The target was peptide-methionine (R)-S-oxide reductase.

Target sequence: MFCSDFSFLFREYWNTKTPGTYHCICCDTPLFESSTKFDSGTGWPSYYQPIGDNVKSKLDLSIIFMPRQEVLCATCDAHLGHVFDDGPPPTGKRYCINSASLKLKPK

Starting antibody Fv, numbered sequentially along each chain: VH: EVKLQESGGGLVQPGGSMKLSCVASGFTIRDFLLSWVRQSPEKGLEWVAEIRSKAMDYATHYAESVKGKFIISRDDSKSRLYLQMNSLRAEDTGIYYCVLSDERTLVFHYWGQGTSVTVSS VL: DIQLTQSPAFMAASPGEKVTITCSVSSSDGYRPLHWYQQKSETSPKPWIYGTKNLMSGVPVRFSGSGSGTSYSLTISSMEAEDAATYYCQQNNRYTRTFGGGTKLEIK

Here is the predicted structure of the unmutated complex.
């Protein structure tokens, strides 16, 4: 399932530093804390760890020259982005997430 | 089979203009980042310009050395990438590669064979 | 912008020898993966190692990548003749892409 907010045209989270929690735009599940966000140099919002088990992953073979790991909201199966093994400690993971899939709730 | 083929290179005088083209076959370019990378013996590999997918609003970025002189563009319906090069100088001499990248990793995944550009009197 | 300095610019190695090529980055903020490309004479570069440590499909397991911050390396555990090539490191900033100057590796 793919879900996005029409206000997506006015939000871009890749360099946002506001403290808070990033929620699934589709079902409001909390997905990432701002404290896990980092600048990956890619222009995509990047997080090294999700909140609990609120995201899941599955193999994605949609591009012909590399397999990827798709990231989904564990509650509603909304597509969030992809995860890679090139992230920082402590997890070594980079959750590369679409801004359109997220809504920041500031603290 | 993914193939990228560049064309439009050759000899040009300083101050002149030239337009490079790249055609892709065997896949759809719509969702990918496309770039020009050049190579010379003096400088090695040098990134020149990029253009993002439609999903990223076709955003473009240029190396400082070519900003204001070169214009990158794409036509997804024709599977083509272009580089308009203006005000050419000797330091623009090199082999120009058409390159395809995944927008999330920004790795230069697939390279064409290159087209040679020589800027000389 | 970021500057990448590769060392050495040239080296030769005997078969079976361990090879290490380094890439130094002029500054680092955030966490930024570094990529490696192999180029053989008269051919286009090929991606070789991505995300600092991940081998591209078909790359022999004798290759490895490591590093973080401002210091990165590509290692060949046991040199083979087919490994003779020029290796380029590459890193991204948000809007710019930067290559190292290359390391030409020859077989003795």
């Amino acid at each position: 399932m793919f879900c996005s907010d029409f206000s997506f045209l006015f939000r871009e989270y890749w360099n946002t530093k506001t403290p808070g929690t990033y929620h699934c735009i589709c079902c409001d599940t909390p997905l990432f804390e701002s404290s896990t966000k980092f600048d990956s140099g890619t222009g995509w919002p990047s997080y090294y760890q999700p909140i609990g088990d609120n995201v899941k992953s599955k193999l994605d073979l949609s591009i012909i020259f590399m397999p990827r790991q798709e990231v989904l909201c564990a509650t509603c199966d909304a597509h969030l982005g992809h995860v890679f093994d090139d992230g920082p400690p402590p997890t070594g993971k980079r959750y590369c997430i679409n801004s359109a899939s997220l809504k920041l709730k500031p603290k | 089979e993914v193939k990228l083929q560049e064309s439009g290179g050759g000899l040009v005088q300083p101050g002149g203009s030239m337009k490079l083209s790249c055609v892709a076959s065997g896949f759809t370019i719509r969702d990918f980042l496309l770039s020009w990378v050049r190579q010379s013996p003096e400088k090695g590999l040098e990134w020149v310009a990029e253009i993002r997918s439609k999903a990223m609003d076709y955003a473009t970025h240029y190396a400082e050395s070519v900003k204001g002189k070169f214009i990158i563009s794409r036509d997804d319906s024709k599977s083509r990438l272009y580089l308009q090069m203006n005000s050419l100088r000797a330091e623009d001499t090199g082999i120009y590669y058409c390159v395809l990248s995944d927008e999330r990793t920004l790795v230069f995944h697939y390279w064409g064979q290159g087209t040679s550009v020589t800027v000389s009197s | 912008d970021i500057q990448l300095t590769q060392s050495p610019a040239f080296m030769a190695a005997s078969p079976g020898e361990k090879v290490t090529i380094t890439c130094s980055v002029s500054s680092s903020d955030g966490y930024r993966p570094l990529h490696w490309y192999q180029q053989k004479s008269e051919t286009s570069p090929k991606p070789w190692i991505y995300g600092t440590k991940n081998l591209m499909s078909g790359v022999p397991v004798r290759f490895s990548g490591s590093g973080s911050g401002t210091s990165y390396s590509l290692t060949i555990s046991s040199m083979e003749a087919e490994d003779a090539a020029t290796y380029y490191c590459q890193q991204n900033n948000r809007y710019t892409r930067t290559f190292g100057g290359g390391t030409k590796l020859e077989i003795k």

All structures and effects on binding described here were computed predictions, and none was measured.

In the first trial, VH R104E plus VL L34I came out stronger than the starting design in predicted binding. VH R104, in CDR-H3, had nestled among target W44, H82, F84 and C96, uncomfortably close to the positive charge of target R68. Glutamate kept those neighbors and turned the clash of charges into a salt bridge, though it gave up hydrogen bonds to target N98 and the C96 backbone. VL 34 had no steady contact before or after. The charge swap was the likelier explanation, but the mutations were not separated. Both entered the template, the best design so far and the basis for the next trial.

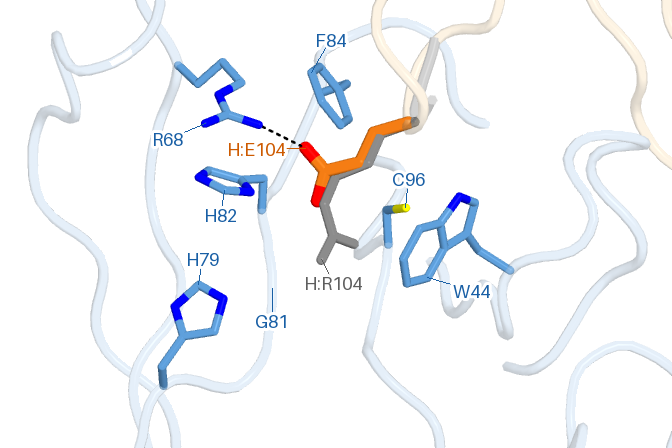
VH R104E among target W44, R68, H82, F84 and C96, with the old side chain in gray, the new one in orange and target residues in blue. Throughout, dashed lines are the polar contacts of just the one model drawn; some don't hold up in repeat predictions, and the text doesn't count them.

The VH D57K substitution was neutral with respect to predicted affinity. Aspartate and lysine alike only grazed target F10, so this CDR-H2 position seemed too peripheral for its charge to matter. The template stayed as it was.

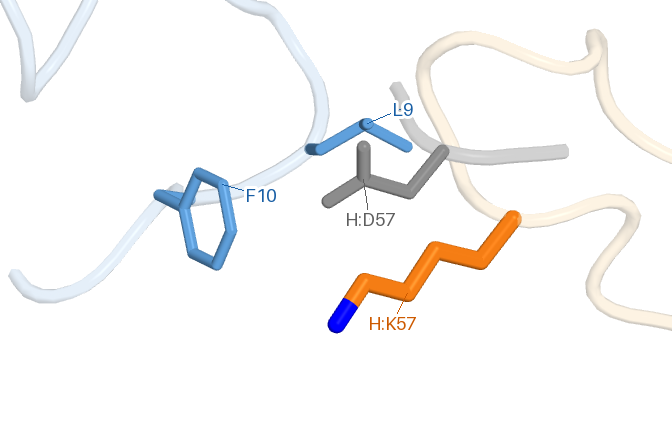
VH D57K near target L9 and F10.

With the template as the baseline, VH Y110M left predicted affinity about level. Methionine rested against target F65 as tyrosine had, suggesting that this end of CDR-H3 had no special need for an aromatic ring. The mutation was not kept.

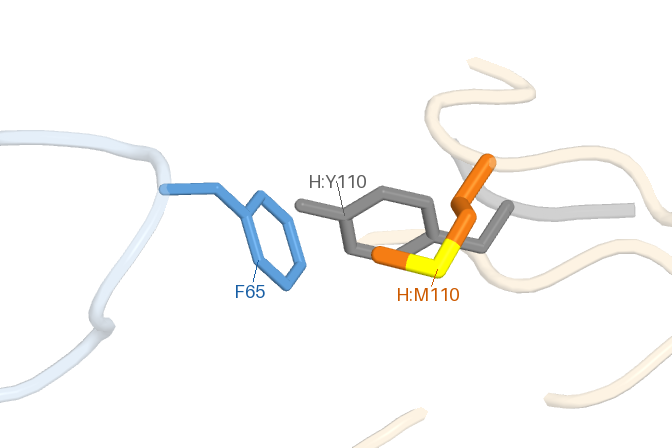
VH Y110M beside target F65.

For predicted binding, VH E104G with VL Y31I was very harmful. The complex could no longer be placed with confidence, so there were no new contacts to interpret. Glycine removed the side chain that had filled the pocket and paired with target R68, while isoleucine replaced a CDR-L1 ring that had lain against target F38, G87 and P88. Either loss could have been responsible, and the pair was dropped.

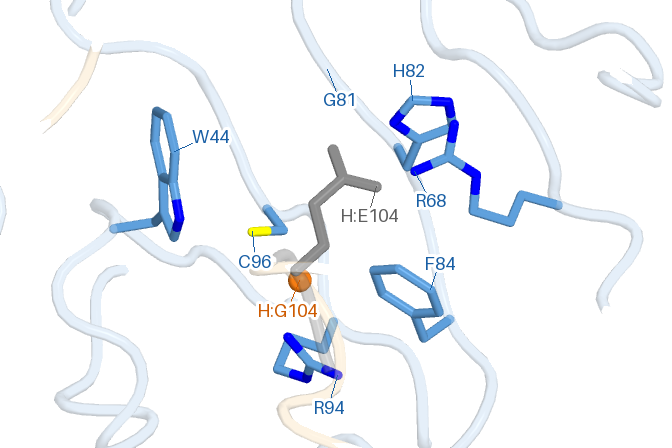
VH E104G with target W44, R68, H82, F84 and C96.

Next came VH E103Q with VL G51F. They hurt predicted binding badly and were discarded. VH 103 held its hydrogen bond to target W44, which ran through its own backbone. In CDR-L2, a glycine that had just brushed target D86 became a phenylalanine pressed against target F84 and D86, and nearby VL K53 lost its hydrogen bond to the target D85 backbone. The ring may have crowded that loop, although the lost VH charge could also have contributed.

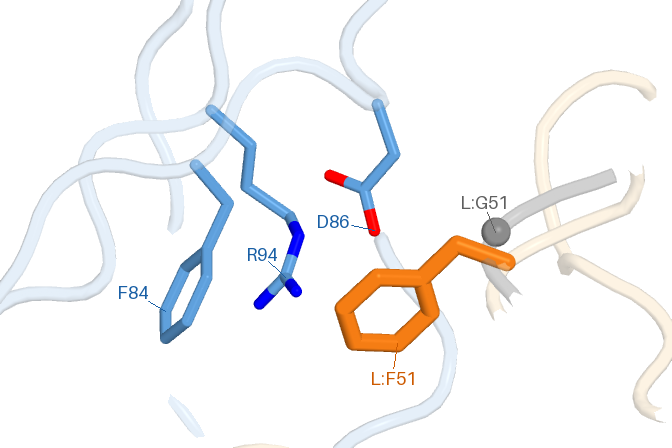
VL G51F near target F84, D86 and R94.

With VH H109Q, VL N92D and VL R94G in place, the binder was predicted to underperform the template. VH H109 had sat against target F65 and M66, whereas glutamine only skimmed I63, I64 and M66. VH F32 and Y110 also lost touch with target F65. In CDR-L3, VL 92 lost a faint contact with target G41, and glycine at VL 94 gave up target W14. Thinner coverage of these hydrophobic residues plausibly outweighed the contacts gained elsewhere. None of the three was kept.

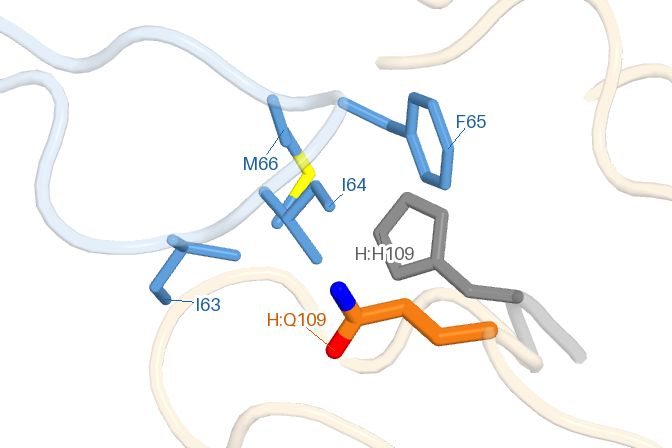
VH H109Q beside target I63, I64, F65 and M66.

VH T105W alone, set against the template, was far weaker in predicted binding. Threonine had fitted against target M66 and F84. Tryptophan touched both and reached target D86 too, but the salt bridge from VH D102 to target R68 disappeared, as did the bond from VL K53 to target D85. The bulky ring probably pushed its surroundings out of register, a reminder that a side chain can touch more and still fit worse. Threonine stayed.

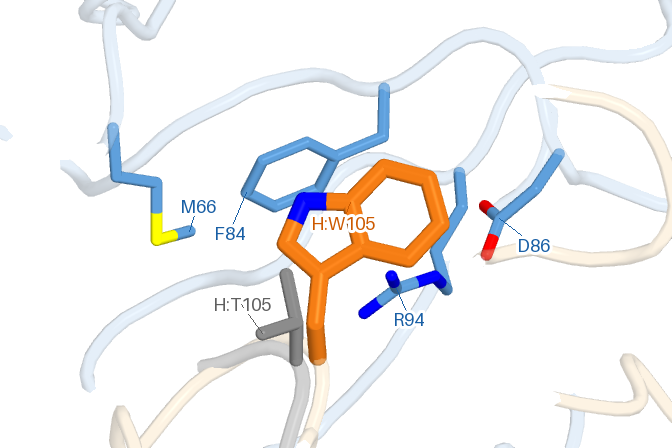
VH T105W with target M66, F84, D86 and R94.

The combined substitutions VH L100F, VH D102Y and VL Y31R sharply reduced predicted affinity. Phenylalanine at VH 100 lost the leucine's contact with target F65. Tyrosine at VH 102 leaned on target I63, abandoning M66 and the salt bridge to R68. Arginine at VL 31 kept target F38 but not G87 or P88. New hydrogen bonds elsewhere evidently did not compensate. With so much disturbed at once, no single mutation could be blamed, and all were dropped.

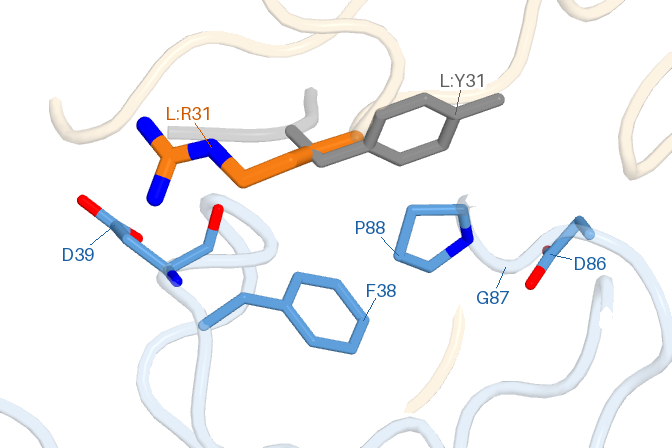
VL Y31R near target F38, G87 and P88.

Relative to the template, VH F108M kept predicted affinity near baseline. Although it belonged to CDR-H3, this position made no lasting contact with the target as either residue, which probably explained the tolerance. The template was unchanged.

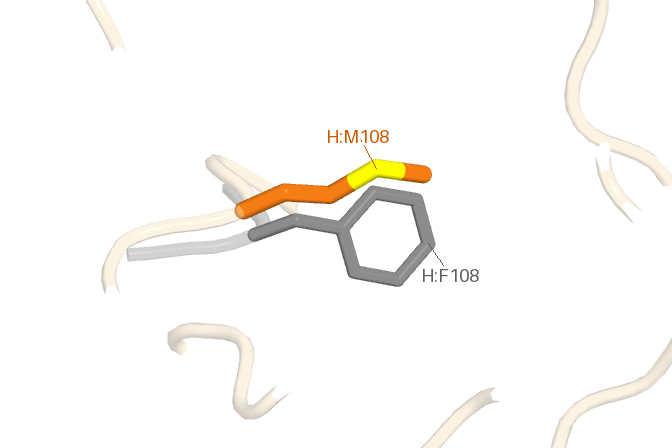
VH F108M, with no target residue close enough to be drawn.

For predicted binding, VH E104M was harmful. Methionine preserved the contacts with target W44, H82, F84 and C96, along with the backbone hydrogen bond to target R94. It could not reproduce the salt bridge to target R68 or the hydrogen bond to H82. Because this mutation came alone, it was good evidence that the pocket rewarded polar partners as well as filled space. Glutamate stayed.

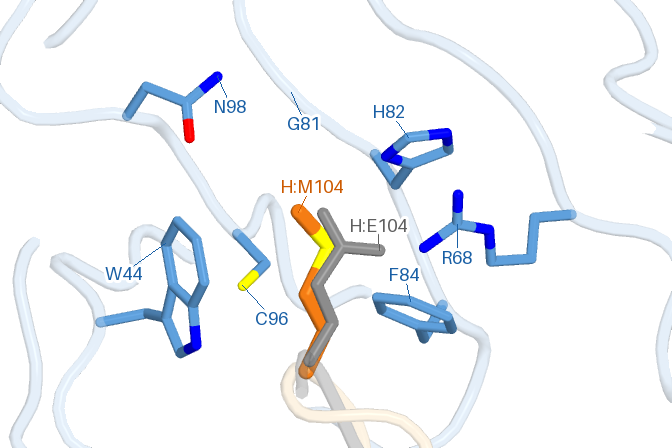
VH E104M among target W44, R68, H82, F84 and C96.

The next trial brought VH L106V, VL N92D and VL Y95D. They hurt predicted binding and were set aside. The shorter valine hardly reached target T42, where leucine had made firm contact, and VL 92 remained at the fringe of target G41. VL Y95 traded its contact with target W14 for an aspartate salt bridge to target R11. That charge pair apparently did not repay the lost packing, though the individual effects were unresolved.

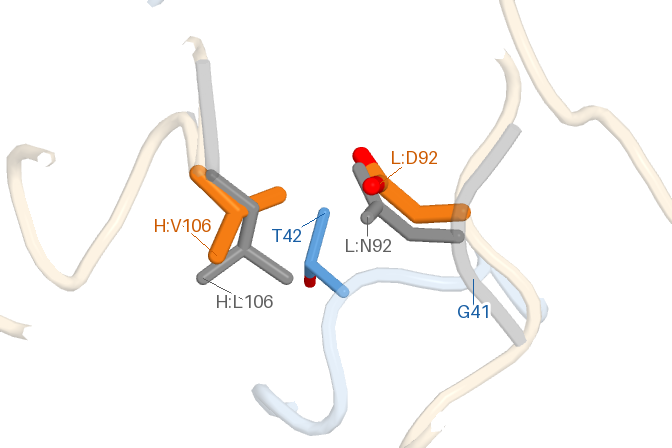
VH L106V and VL N92D near target G41 and T42.

Carrying VH E104Y and VL K53S, the binder was predicted to fall short of the template. Tyrosine occupied the pocket and lay against target R68, but like methionine it lacked the salt bridge and the hydrogen bond to target H82. Serine at VL 53 made no bond to the target D85 backbone, probably being too short. Either polar loss could have explained the decline, and neither mutation was retained.

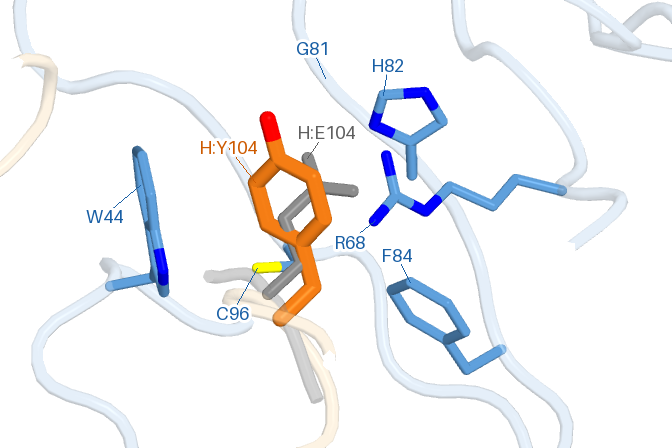
VH E104Y among target W44, R68, H82, F84 and C96.

VH F32L, VH D57K and VL D29E together proved stronger than the template in predicted binding. Leucine in CDR-H1 covered target I63 and F65 as phenylalanine had. VH K57, neutral when tried alone, grazed target F8, and VL 29 had no steady contact as either acid. Elsewhere, VL N54 gained a hydrogen bond to the target D85 backbone, while VH R52 and Y110 lost their holds on target T42 and F65, respectively. These contacts did not clearly explain the gain. All three mutations joined the template.

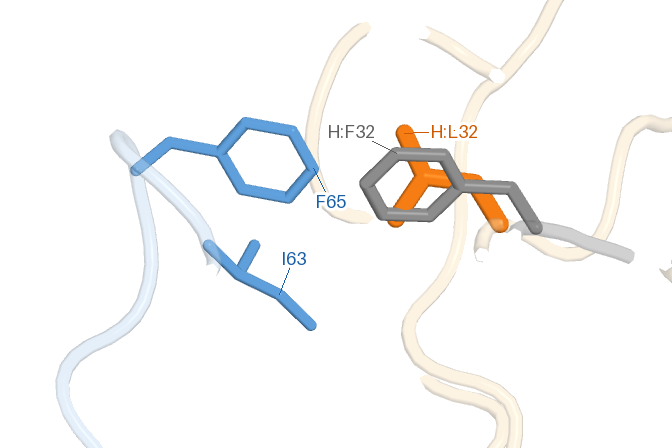
VH F32L beside target I63 and F65.

The substitutions VH E103D, E104R and L106P were together about neutral for predicted affinity. VH D103 kept the backbone bond to target W44, and proline still met target T42. Arginine at VH 104 again sat near the like charge of target R68, but it bonded to target H82 and N98 and the C96 backbone. Those bonds, or the accompanying mutations, may have offset the repulsion, so an acid was not the only workable choice here. The template was left alone.

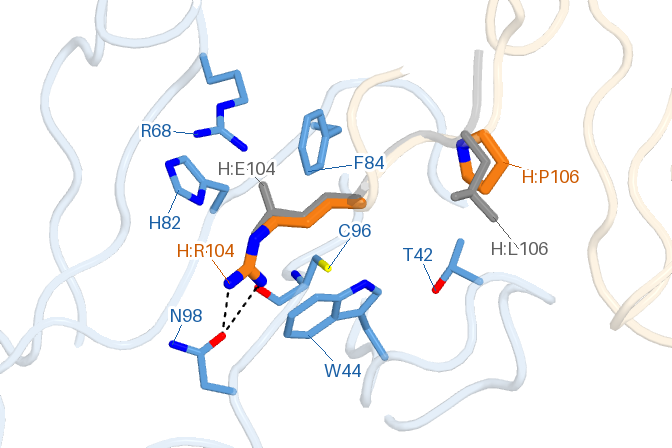
VH E104R and L106P with target T42, W44, R68, H82, F84, C96 and N98.

Starting from the template, VH L32I with VL Y31K lowered predicted affinity steeply. Isoleucine, which branches closer to the backbone than leucine, kept target F65 but lost I63. Lysine at VL 31 retained target F38, P88 and the backbone bond to D39, yet lost G87. A flexible chain may have been a poor substitute for a flat ring there, though these modest contact changes did not fully account for so large a drop. Both were rejected.

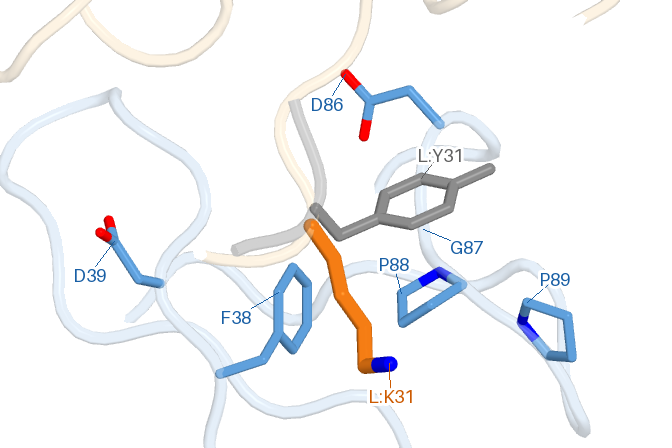
VL Y31K near target F38, D39, G87 and P88.

For predicted binding, VL R94V was beneficial. In the template, this CDR-L3 arginine had rested on target W14. Valine kept that contact, added one with target G41 and formed a backbone-to-backbone hydrogen bond with it. A compact hydrophobic side chain probably let the loop settle closer while still covering the tryptophan, which glycine had not done earlier. The mutation was kept.

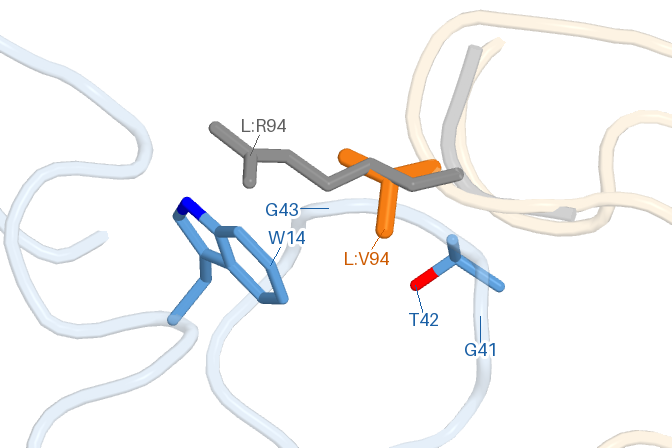
VL R94V with target W14, G41, T42 and G43.

That made the best design overall, with VH F32L, D57K and R104E and VL D29E, L34I and R94V. Its modelled interface was confident, and its predicted binding was far better than the starting design's.

Final sequences: VH: EVKLQESGGGLVQPGGSMKLSCVASGFTIRDLLLSWVRQSPEKGLEWVAEIRSKAMKYATHYAESVKGKFIISRDDSKSRLYLQMNSLRAEDTGIYYCVLSDEETLVFHYWGQGTSVTVSS VL: DIQLTQSPAFMAASPGEKVTITCSVSSSEGYRPIHWYQQKSETSPKPWIYGTKNLMSGVPVRFSGSGSGTSYSLTISSMEAEDAATYYCQQNNVYTRTFGGGTKLEIK

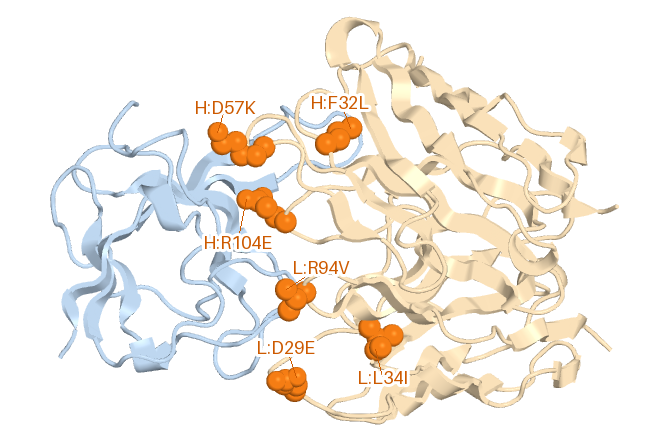
The whole final complex, with the target in pale blue, the binder in pale orange and the side chains that differ from the start as orange spheres.

Taken together, the predictions favored a side chain at VH 104 that both filled the pocket of target W44, H82, F84 and C96 and made polar bonds there. Glutamate did so while pairing with target R68, and arginine was workable in one combination. Around it, the favored designs kept an acid at VH 102 for target R68, a small threonine at VH 105 and a backbone bond from VH 103 to target W44. The hydrophobic target stretch of I63, F65 and M66 was covered by leucines at VH 32 and 100 and histidine at VH 109.

On VL, the predictions favored a compact valine at 94 against target W14 and G41, with R32 paired to target D39, and K53 and N54 bonding to the target D85 backbone. Tyrosine at VL 31 looked worth preserving, since every design that replaced it fared much worse, although it was never changed alone. The predictions argued against bulk at VH 105 and methionine at VH 104 and, less directly, against bulk at VL 51, glycine or tyrosine at VH 104, and trading established packing for a new salt bridge.